Scientist: What does the binder cover on this target, UPF0225 protein Rfer_3964 from Pseudomonadota?

Colleague: Mostly one face of a sheet, with a stretch of helix beside it and loops around the edge. The middle of the patch is greasy and aromatic, while charged residues and exposed loop backbone lie among and around it. The binder is a nanobody, and its CDR1 and CDR2 make most of the contacts, with CDR3 adding a few. Every structure and every outcome here is a prediction model's opinion of the interface, not a laboratory measurement.

Scientist: Here are the sequences, with residues numbered sequentially along each chain.
Target: MKKNLHPARAACPCDSGETYGNCCGPWHAGLADGVYAPTPEALMRSRYSAYVLGLIDYLLATWHPSTSPGELELPPLKWLGLELRHAQATGEAGVVEFVARYRENGRAGRMHETSRFVREDGRWYYIDGVLAQDDTQA
Starting binder: QVQLQESGGGLVQAGGSLRLSCAASGTTVKFQNMGWYRQAPGKERELVAGIYPMGAIKYADSVKSRFTISRDNAKNTVYLQMNSLKPEDTAVYYCAAQDPRGKDWDYWGQGTQVTVSS

Modelled complex:
Amino acid sequence: MKKNLHPARAACPCDSGETYGNCCGPWHAGLADGVYAPTPEALMRSRYSAYVLGLIDYLLATWHPSTSPGELELPPLKWLGLELRHAQATGEAGVVEFVARYRENGRAGRMHETSRFVREDGRWYYIDGVLAQDDTQA
Amino acid sequence: QVQLQESGGGLVQAGGSLRLSCAASGTTVKFQNMGWYRQAPGKERELVAGIYPMGAIKYADSVKSRFTISRDNAKNTVYLQMNSLKPEDTAVYYCAAQDPRGKDWDYWGQGTQVTVSS
């Protein structure tokens, strides 16, 4: 009964405003069957949801081999929300800028990242990203 | 140009603790992928701990539960808290960072010696 913490009819963790079953769920469930997130944005949202849900195999499978740690564990963070700022795909390259909010040991934090993606063999992979400077000089 | 500077190494008795720090300078780039490697005499350099996007973490099996990697994004600094140290943890510890555009670890510090006496 309670094997999945996020049923298809619940709100998707990625804050798209869609249900899990109409947003990230199909990508999580379909990976082994060759059903892949179709855009850098969809992949980024599905990876965020995977961080929330602890789906480590999904994170590793969607990580580009050149940058993947090969194995990982997740820190005790509570993800509080995702705000997408910009997403663009140009040919086989993709970029997504987002802000993720979290709580760690009772303290709020935020992560502002611009992530790079590449499409290889008909599917998108996460490569890496750059954290934004908090104190940007005008 | 880009320089990684380790600190916090030294001599400590078995069972003790040390906290290593690594600060990146000479760049405005804030590295997402940073890590600690170590090399004991006569052995190959091995990953000790790595920190990745969204706080994802990898530890070598030999240090799990004893070592904790963390970072201060505002200072472009990564830390390694080493607890319950054993003589086999004796090594030179290196900080490494990956260029966001690169495919391998592009930057390395000069290393800091950690010696654990029995």
């Amino acid at each position: 009964m309670k094997k999945n913490l996020h049923p298809a009819r619940a709100a998707c963790p990625c804050d798209s405003g869609e249900t899990y079953g109409n947003c990230c769920g199909p990508w999580h469930a379909g990976l082994a069957d060759g059903v892949y997130a179709p855009t850098p944005e969809a992949l980024m949202r599905s990876r965020y949801s995977a961080y929330v849900l602890g789906l480590i195999d999904y994170l590793l499978a969607t990580w580009h081999p050149s940058t993947s740690p090969g194995e990982l564990e997740l820190p005790p963070l509570k993800w509080l929300g995702l705000e997408l700022r910009h997403a663009q795909a140009t040919g086989e390259a993709g970029v997504v800028e987002f802000v993720a909010r979290y709580r760690e040991n009772g303290r709020a934090g935020r992560m502002h990242e611009t992530s790079r993606f590449v499409r290889e063999d008909g599917r998108w992979y996460y490569i890496d990203g750059v954290l934004a400077q908090d104190d940007t000089q005008a | 140009q880009v320089q990684l500077q380790e600190s916090g190494g030294g001599l400590v008795q078995a069972g003790g603790s040390l906290r290593l720090s690594c600060a990146a300078s000479g760049t405005t780039v804030k590295f997402q992928n940073m890590g600690w490697y170590r090399q004991a005499p006569g052995k190959e350099r091995e990953l000790v701990a790595g920190i990745y996007p969204m706080g994802a973490i990898k530890y070598a099996d030999s240090v799990k539960s004893r070592f904790t990697i963390s970072r201060d994004n505002a200072k472009n600094t990564v830390y390694l808290q080493m607890n319950s140290l054993k003589p086999e943890d004796t090594a030179v510890y290196y900080c490494a960072a990956q260029d966001p555009r690169g495919k391998d670890w592009d930057y390395w510090g000069q290393g800091t010696q950690v010696t654990v006496s029995s």
Each step edits the best design so far, which I'll call the incumbent. Step 1 is K58R, in the binder's CDR2. How does it fare?

Colleague: The modelled interaction gets stronger, so R58 joins the incumbent. K58 hydrogen-bonds through its side chain to the backbone of the target's P69 and rests against the target's E71. R58 keeps the P69 bond and forms a salt bridge with E71. Both side chains are positive, but arginine's wider charged group probably serves both partners more easily. The gain comes despite lost CDR3 contacts: P100 with the target's V130, and K103 with its S66.

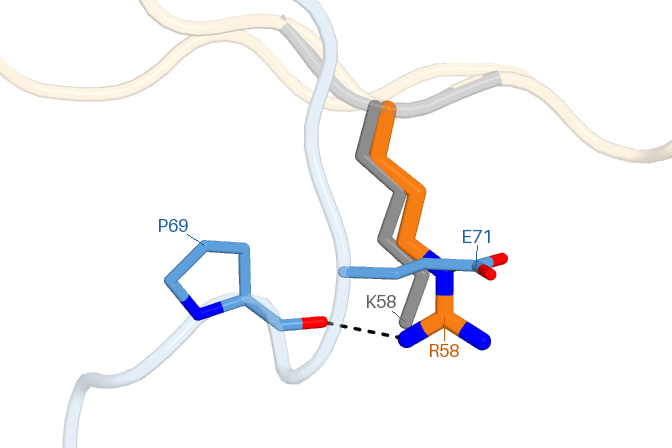
K58R, with the old side chain in gray, the new one in orange, and the target's P69 and E71 in blue. The close-ups each come from a single predicted structure, whose polar contacts are dashed; a bond that most other predictions lack is treated as absent in the text.

Scientist: Step 2 stays in CDR2, with I57T. What happens to the interaction?

Colleague: It is predicted to hold about level, so the incumbent keeps I57. Before and after the edit, residue 57 pairs backbone to backbone with the target's E73. A side-chain swap leaves that bond in place, which probably explains the small effect. Binder R101 does move away from the target's R116, but two positive charges side by side are no great loss.

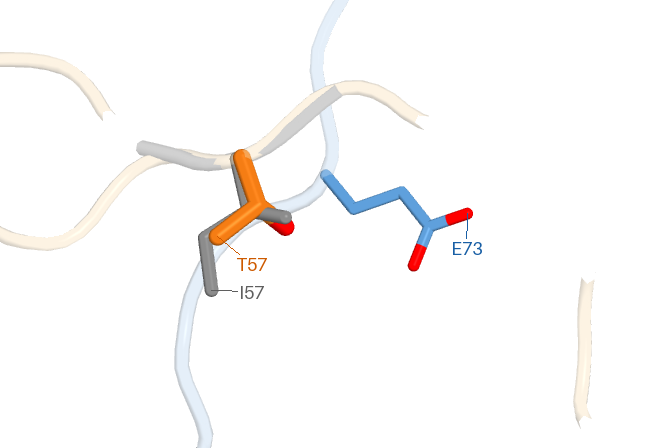
I57T beside the target's E73.

Scientist: Step 3 is M54N, also in CDR2. Stronger or weaker?

Colleague: Much weaker, by prediction, and M54 stays. In the incumbent, M54 sits among the target's Y51, W79, F98 and M111. With N54 the model no longer settles on a trustworthy placement for the residue. The likely reason is polarity: asparagine is a poor match for surroundings that are nearly all greasy or aromatic.

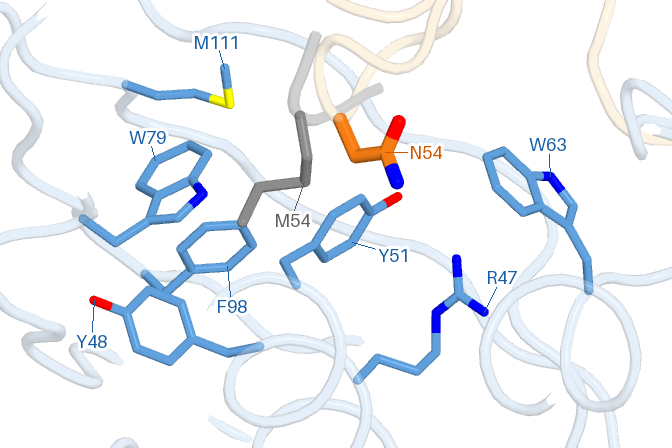
M54N, laid onto the earlier design's pose, with the target's R47, Y48, Y51, W63, W79, F98 and M111.

Scientist: Step 4 is A56S, two positions along. Does the binder tolerate it?

Colleague: No, the edit is predicted to weaken binding badly, so A56 remains. A56 lies against the target's L72, and S56 has no reliably modelled position. Serine is only slightly larger than alanine but more polar, which may suit a leucine neighbor less well. Still, one small contact doesn't account for so large a drop.

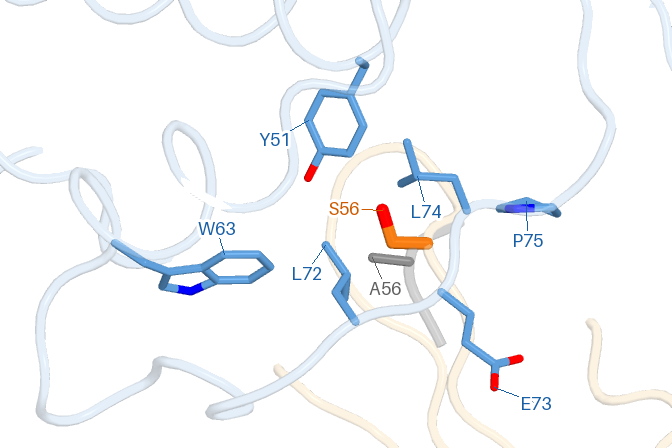
A56S near the target's Y51, W63, L72, E73, L74 and P75.

Scientist: Step 5 moves to CDR3, with K103F. What does the aromatic ring do there?

Colleague: It makes the modelled interaction weaker, and the incumbent keeps K103. That lysine has only a marginal contact with the target's S66, so there is little to lose on paper. F103 finds no dependable place against the target. The contacts don't explain the result; they show only that the added ring gains no clear partner.

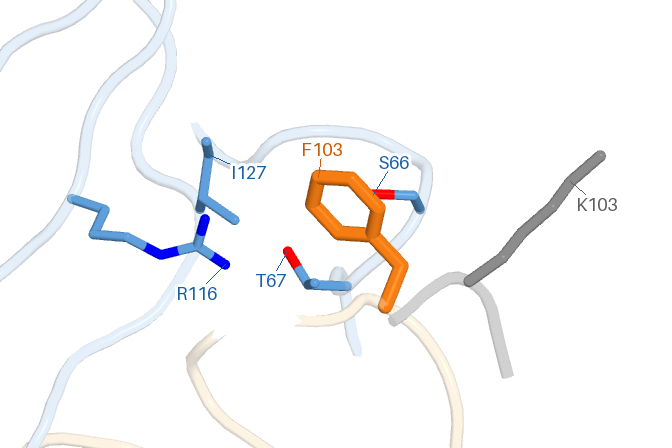
K103F near the target's S66, T67, R116 and I127.

Scientist: Step 6 returns to position 58 with R58L. Is the charge needed?

Colleague: It seems to be: the edit is predicted to weaken binding a great deal, and R58 stays. R58 holds the backbone of the target's P69 and pairs with E71. Leucine has neither the charge nor the hydrogen-bonding group to do either job, and the model can't place it with confidence. Lysine and arginine both work here to some degree, which fits a need for a positive side chain.

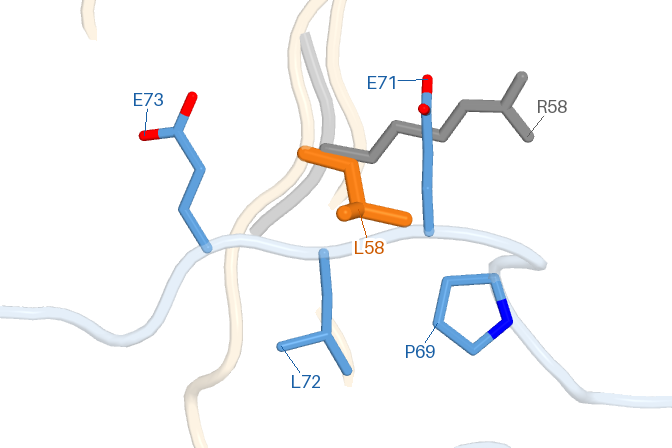
R58L, laid onto the earlier design's pose, with the target's P69, E71, L72 and E73.

Scientist: Step 7 is Y52A, at the start of the CDR2 stretch that touches the target. What follows?

Colleague: The modelled interaction gets far weaker, so the incumbent keeps Y52. The tyrosine packs against the target's W63 and P69. Alanine is too small to fill the same space, the probable reason the model loses its grip on this position.

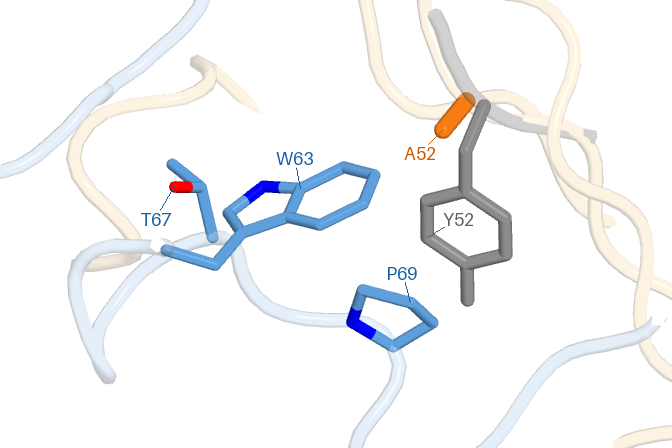
Y52A, laid onto the earlier design's pose, with the target's W63, T67 and P69.

Scientist: Step 8 puts a larger greasy residue at the same place, Y52I. Does bulk rescue it?

Colleague: It doesn't; binding is again predicted to weaken heavily, and Y52 stays. I52 brings back some size and is greasy, yet it gets no confident placement by W63 and P69. Isoleucine lacks an aromatic ring, so the ring may be what counts in this version of the binder.

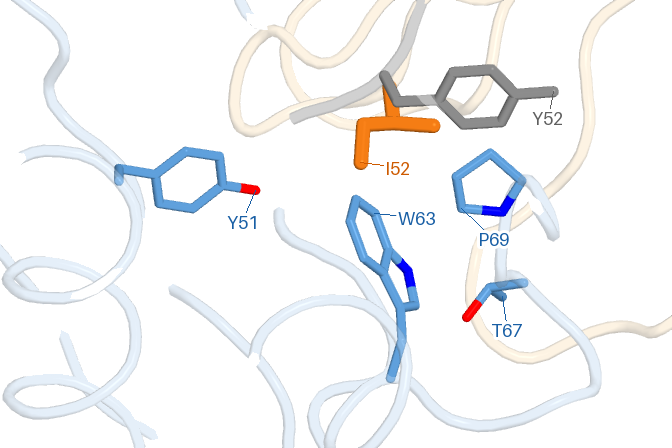
Y52I, laid onto the earlier design's pose, with the target's Y51, W63, T67 and P69.

Scientist: Step 9 makes two edits together, A56E in CDR2 and K103Y in CDR3. How does the pair do?

Colleague: The pair makes the modelled interaction much weaker, and neither edit is kept. A56 gives up its place by the target's L72, K103 its faint contact with S66, and neither replacement is placed with confidence. A negative charge next to leucine is a plausible problem. But the edits arrive together, so the blame can't be divided between them.

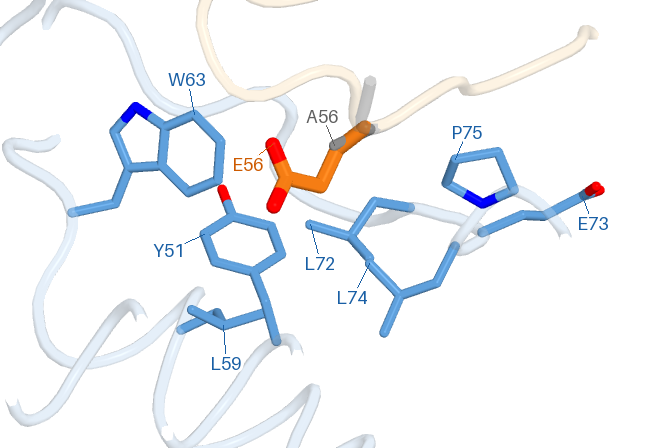
A56E, from the step that also carries K103Y, laid onto the earlier design's pose, with the target's Y51, L59, W63, L72, E73, L74 and P75.

Scientist: Step 10 is G55L, between M54 and A56. What does a side chain do there?

Colleague: It is predicted to strengthen binding, and L55 enters the incumbent. G55 only grazes the target's E73 and P75. L55 packs against L77, Y102 and M111, so a greasy side chain now meets a largely greasy patch, the likely source of the gain. Nearby, I57 picks up contact with P75, while Y52 loses its packing on W63 and keeps only P69.

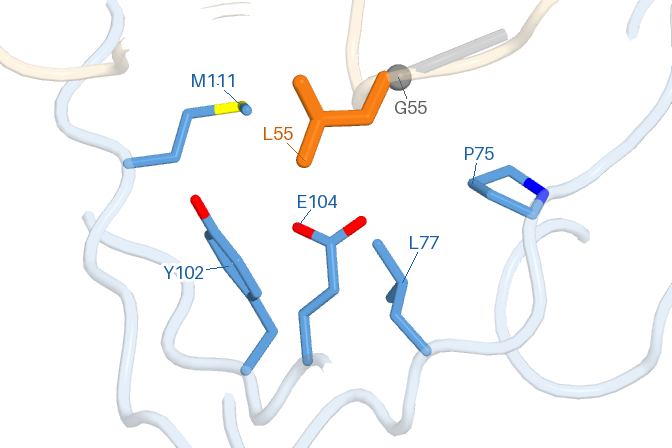
G55L with the target's P75, L77, Y102, E104 and M111.

Scientist: Step 11 goes to CDR1, with Q32N. The amide stays but the side chain is shorter. Does that matter?

Colleague: Yes, the modelled interaction gets stronger, and N32 is carried forward. Q32 hydrogen-bonds to the target's E113 and to the backbone of G129, and packs on G129 and L131. N32 keeps both bonds and the L131 contact, giving up only the packing on G129. The shared amide explains why the bonds survive; the contacts don't show where the improvement comes from.

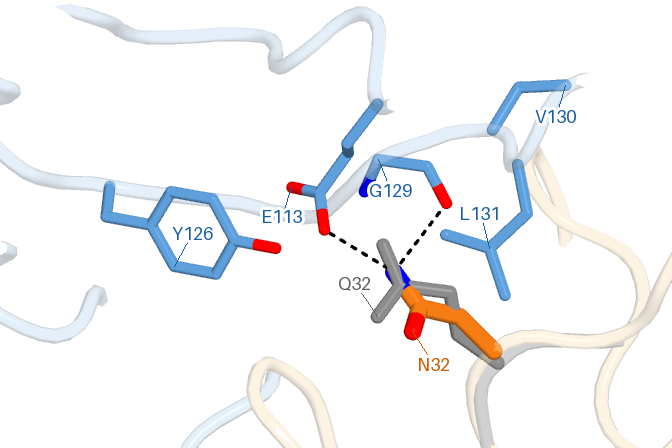
Q32N with the target's E113, Y126, G129, V130 and L131.

Scientist: Step 12 is another pair, V29F in CDR1 and Y52G in CDR2. What is the outcome?

Colleague: Together they are predicted to strengthen binding, so F29 and G52 both join the incumbent. V29 barely meets the target's Q133, whereas F29 hydrogen-bonds to it through its backbone. T27 also gains a backbone bond to Q133, and K30 pairs backbone to backbone with L131. G52 has no lasting contact with the target. There are losses too: N32's bond to the backbone of G129, P53's to Y51, and N73's to Y102. The new CDR1 contacts may outweigh them, but this step can't say what either edit does alone. Y52 had already lost W63 by this point, which may make it easier to replace than in steps 7 and 8.

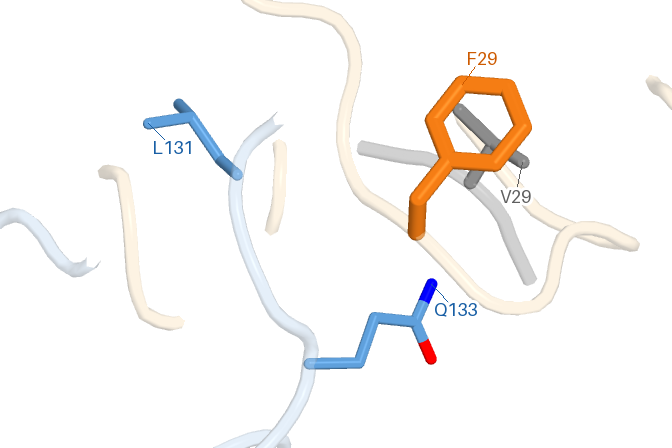
V29F, from the step that also carries Y52G, with the target's L131 and Q133.

Scientist: Step 13 tests position 29 alone, with F29I. What changes?

Colleague: The modelled interaction becomes far weaker, so F29 stays. The model has no firm position for I29, and the backbone bond to the target's Q133 can't be relied on. Isoleucine is greasy but not aromatic, which hints that the ring helps hold this part of CDR1 in place.

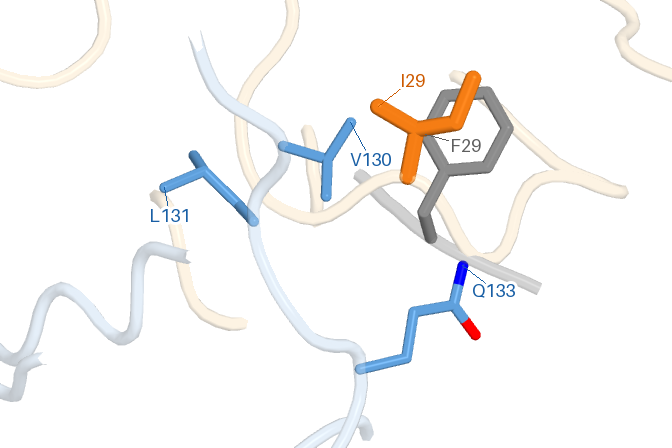
F29I, laid onto the earlier design's pose, with the target's V130, L131 and Q133.

Scientist: Step 14 tries a small polar residue there, F29S. Is that any different?

Colleague: It is also predicted to weaken binding, though less severely than F29I, and F29 remains. S29 only brushes Q133. The hydrogen bonds shift: T28 takes up a backbone bond to Q133 as T27 drops its own, and N32 regains the backbone of G129 while K30 loses its pairing with L131. Serine lacks the aromatic ring too, in line with the previous step, but the contacts don't explain why it does less harm than isoleucine.

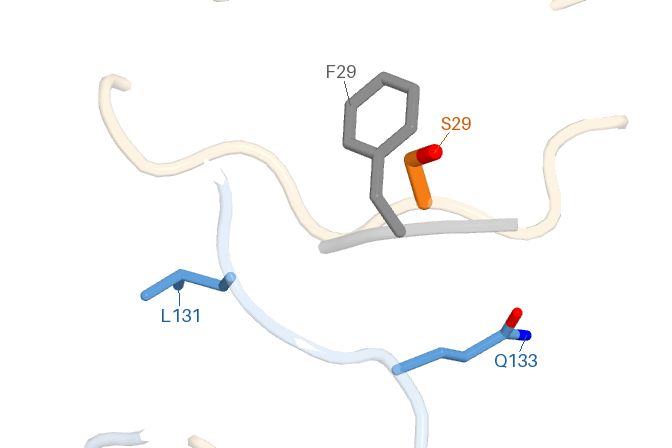
F29S with the target's L131 and Q133.

Scientist: Step 15 is N32H, back at the other CDR1 position. How does histidine do?

Colleague: Binding is predicted to weaken sharply, and N32 stays. N32 hydrogen-bonds to the target's E113 and packs on G129 and L131; H32 has no trustworthy placement there. Glutamine and asparagine both carry an amide at this position, and histidine replaces it with a bulkier ring, a likely reason for the poor fit.

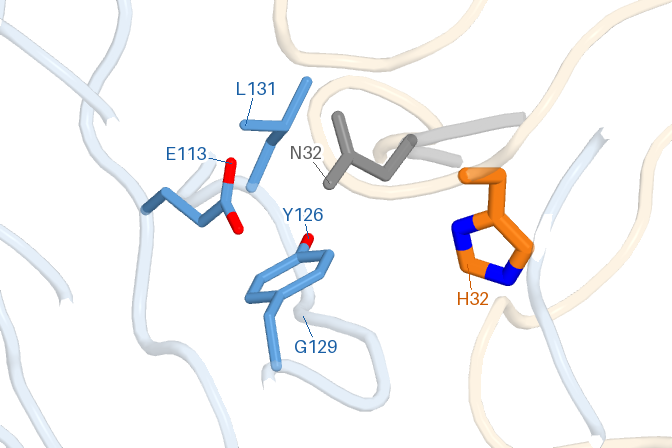
N32H, laid onto the earlier design's pose, with the target's E113, Y126, G129 and L131.

Scientist: Which design is the incumbent after that?

Colleague: The one from step 12, carrying V29F, Q32N, Y52G, G55L and K58R. Its modelled interaction is far stronger than the starting design's, and the interface is predicted with confidence. Whether it binds in reality is unknown.
Final binder: QVQLQESGGGLVQAGGSLRLSCAASGTTFKFNNMGWYRQAPGKERELVAGIGPMLAIRYADSVKSRFTISRDNAKNTVYLQMNSLKPEDTAVYYCAAQDPRGKDWDYWGQGTQVTVSS

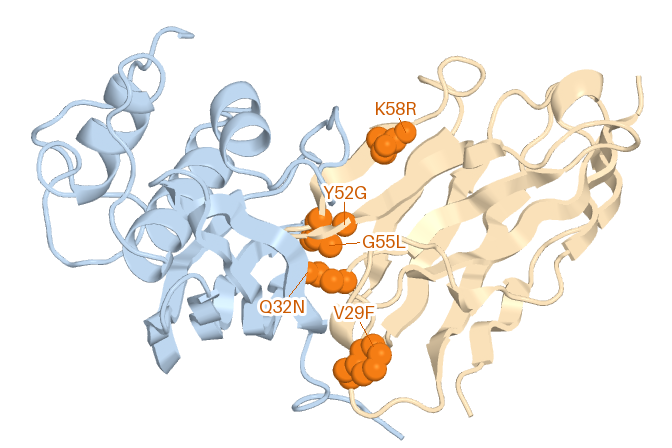
The whole final complex, with the target in pale blue, the binder in pale orange, and the side chains that differ from the start as orange spheres.

Scientist: So what does this target want from a binder?

Colleague: The predictions favor a greasy center in CDR2. M54 belongs among the target's Y48, Y51, W79, F98 and A100, where asparagine does badly. L55 covers L77, Y102 and M111 better than glycine does. Position 56 should stay small and nonpolar beside L72: serine alone does badly, and glutamate fails too, though only in a paired step.

Around that center, the needs are more specific. Position 58 wants a positive side chain that can reach the backbone of P69, with arginine preferred to lysine and leucine to be avoided. The salt bridge to E71 is less certain, since the final model doesn't show it. Position 57 works through its backbone bond to E73, so isoleucine and threonine do equally well.

In CDR1, position 32 wants a compact amide facing E113, with asparagine ahead of glutamine and histidine to be avoided. Position 29 favors phenylalanine over isoleucine or serine, at least with G52 present, while neighboring backbone bonds reach Q133 and L131.

Position 52 depends on its setting. Tyrosine beats alanine and isoleucine early on, yet glycine is accepted later, alongside F29, and its own effect is never isolated. At position 103, phenylalanine weakens the modelled interaction and tyrosine is tested only in a losing pair, so keeping the lysine is the safer choice.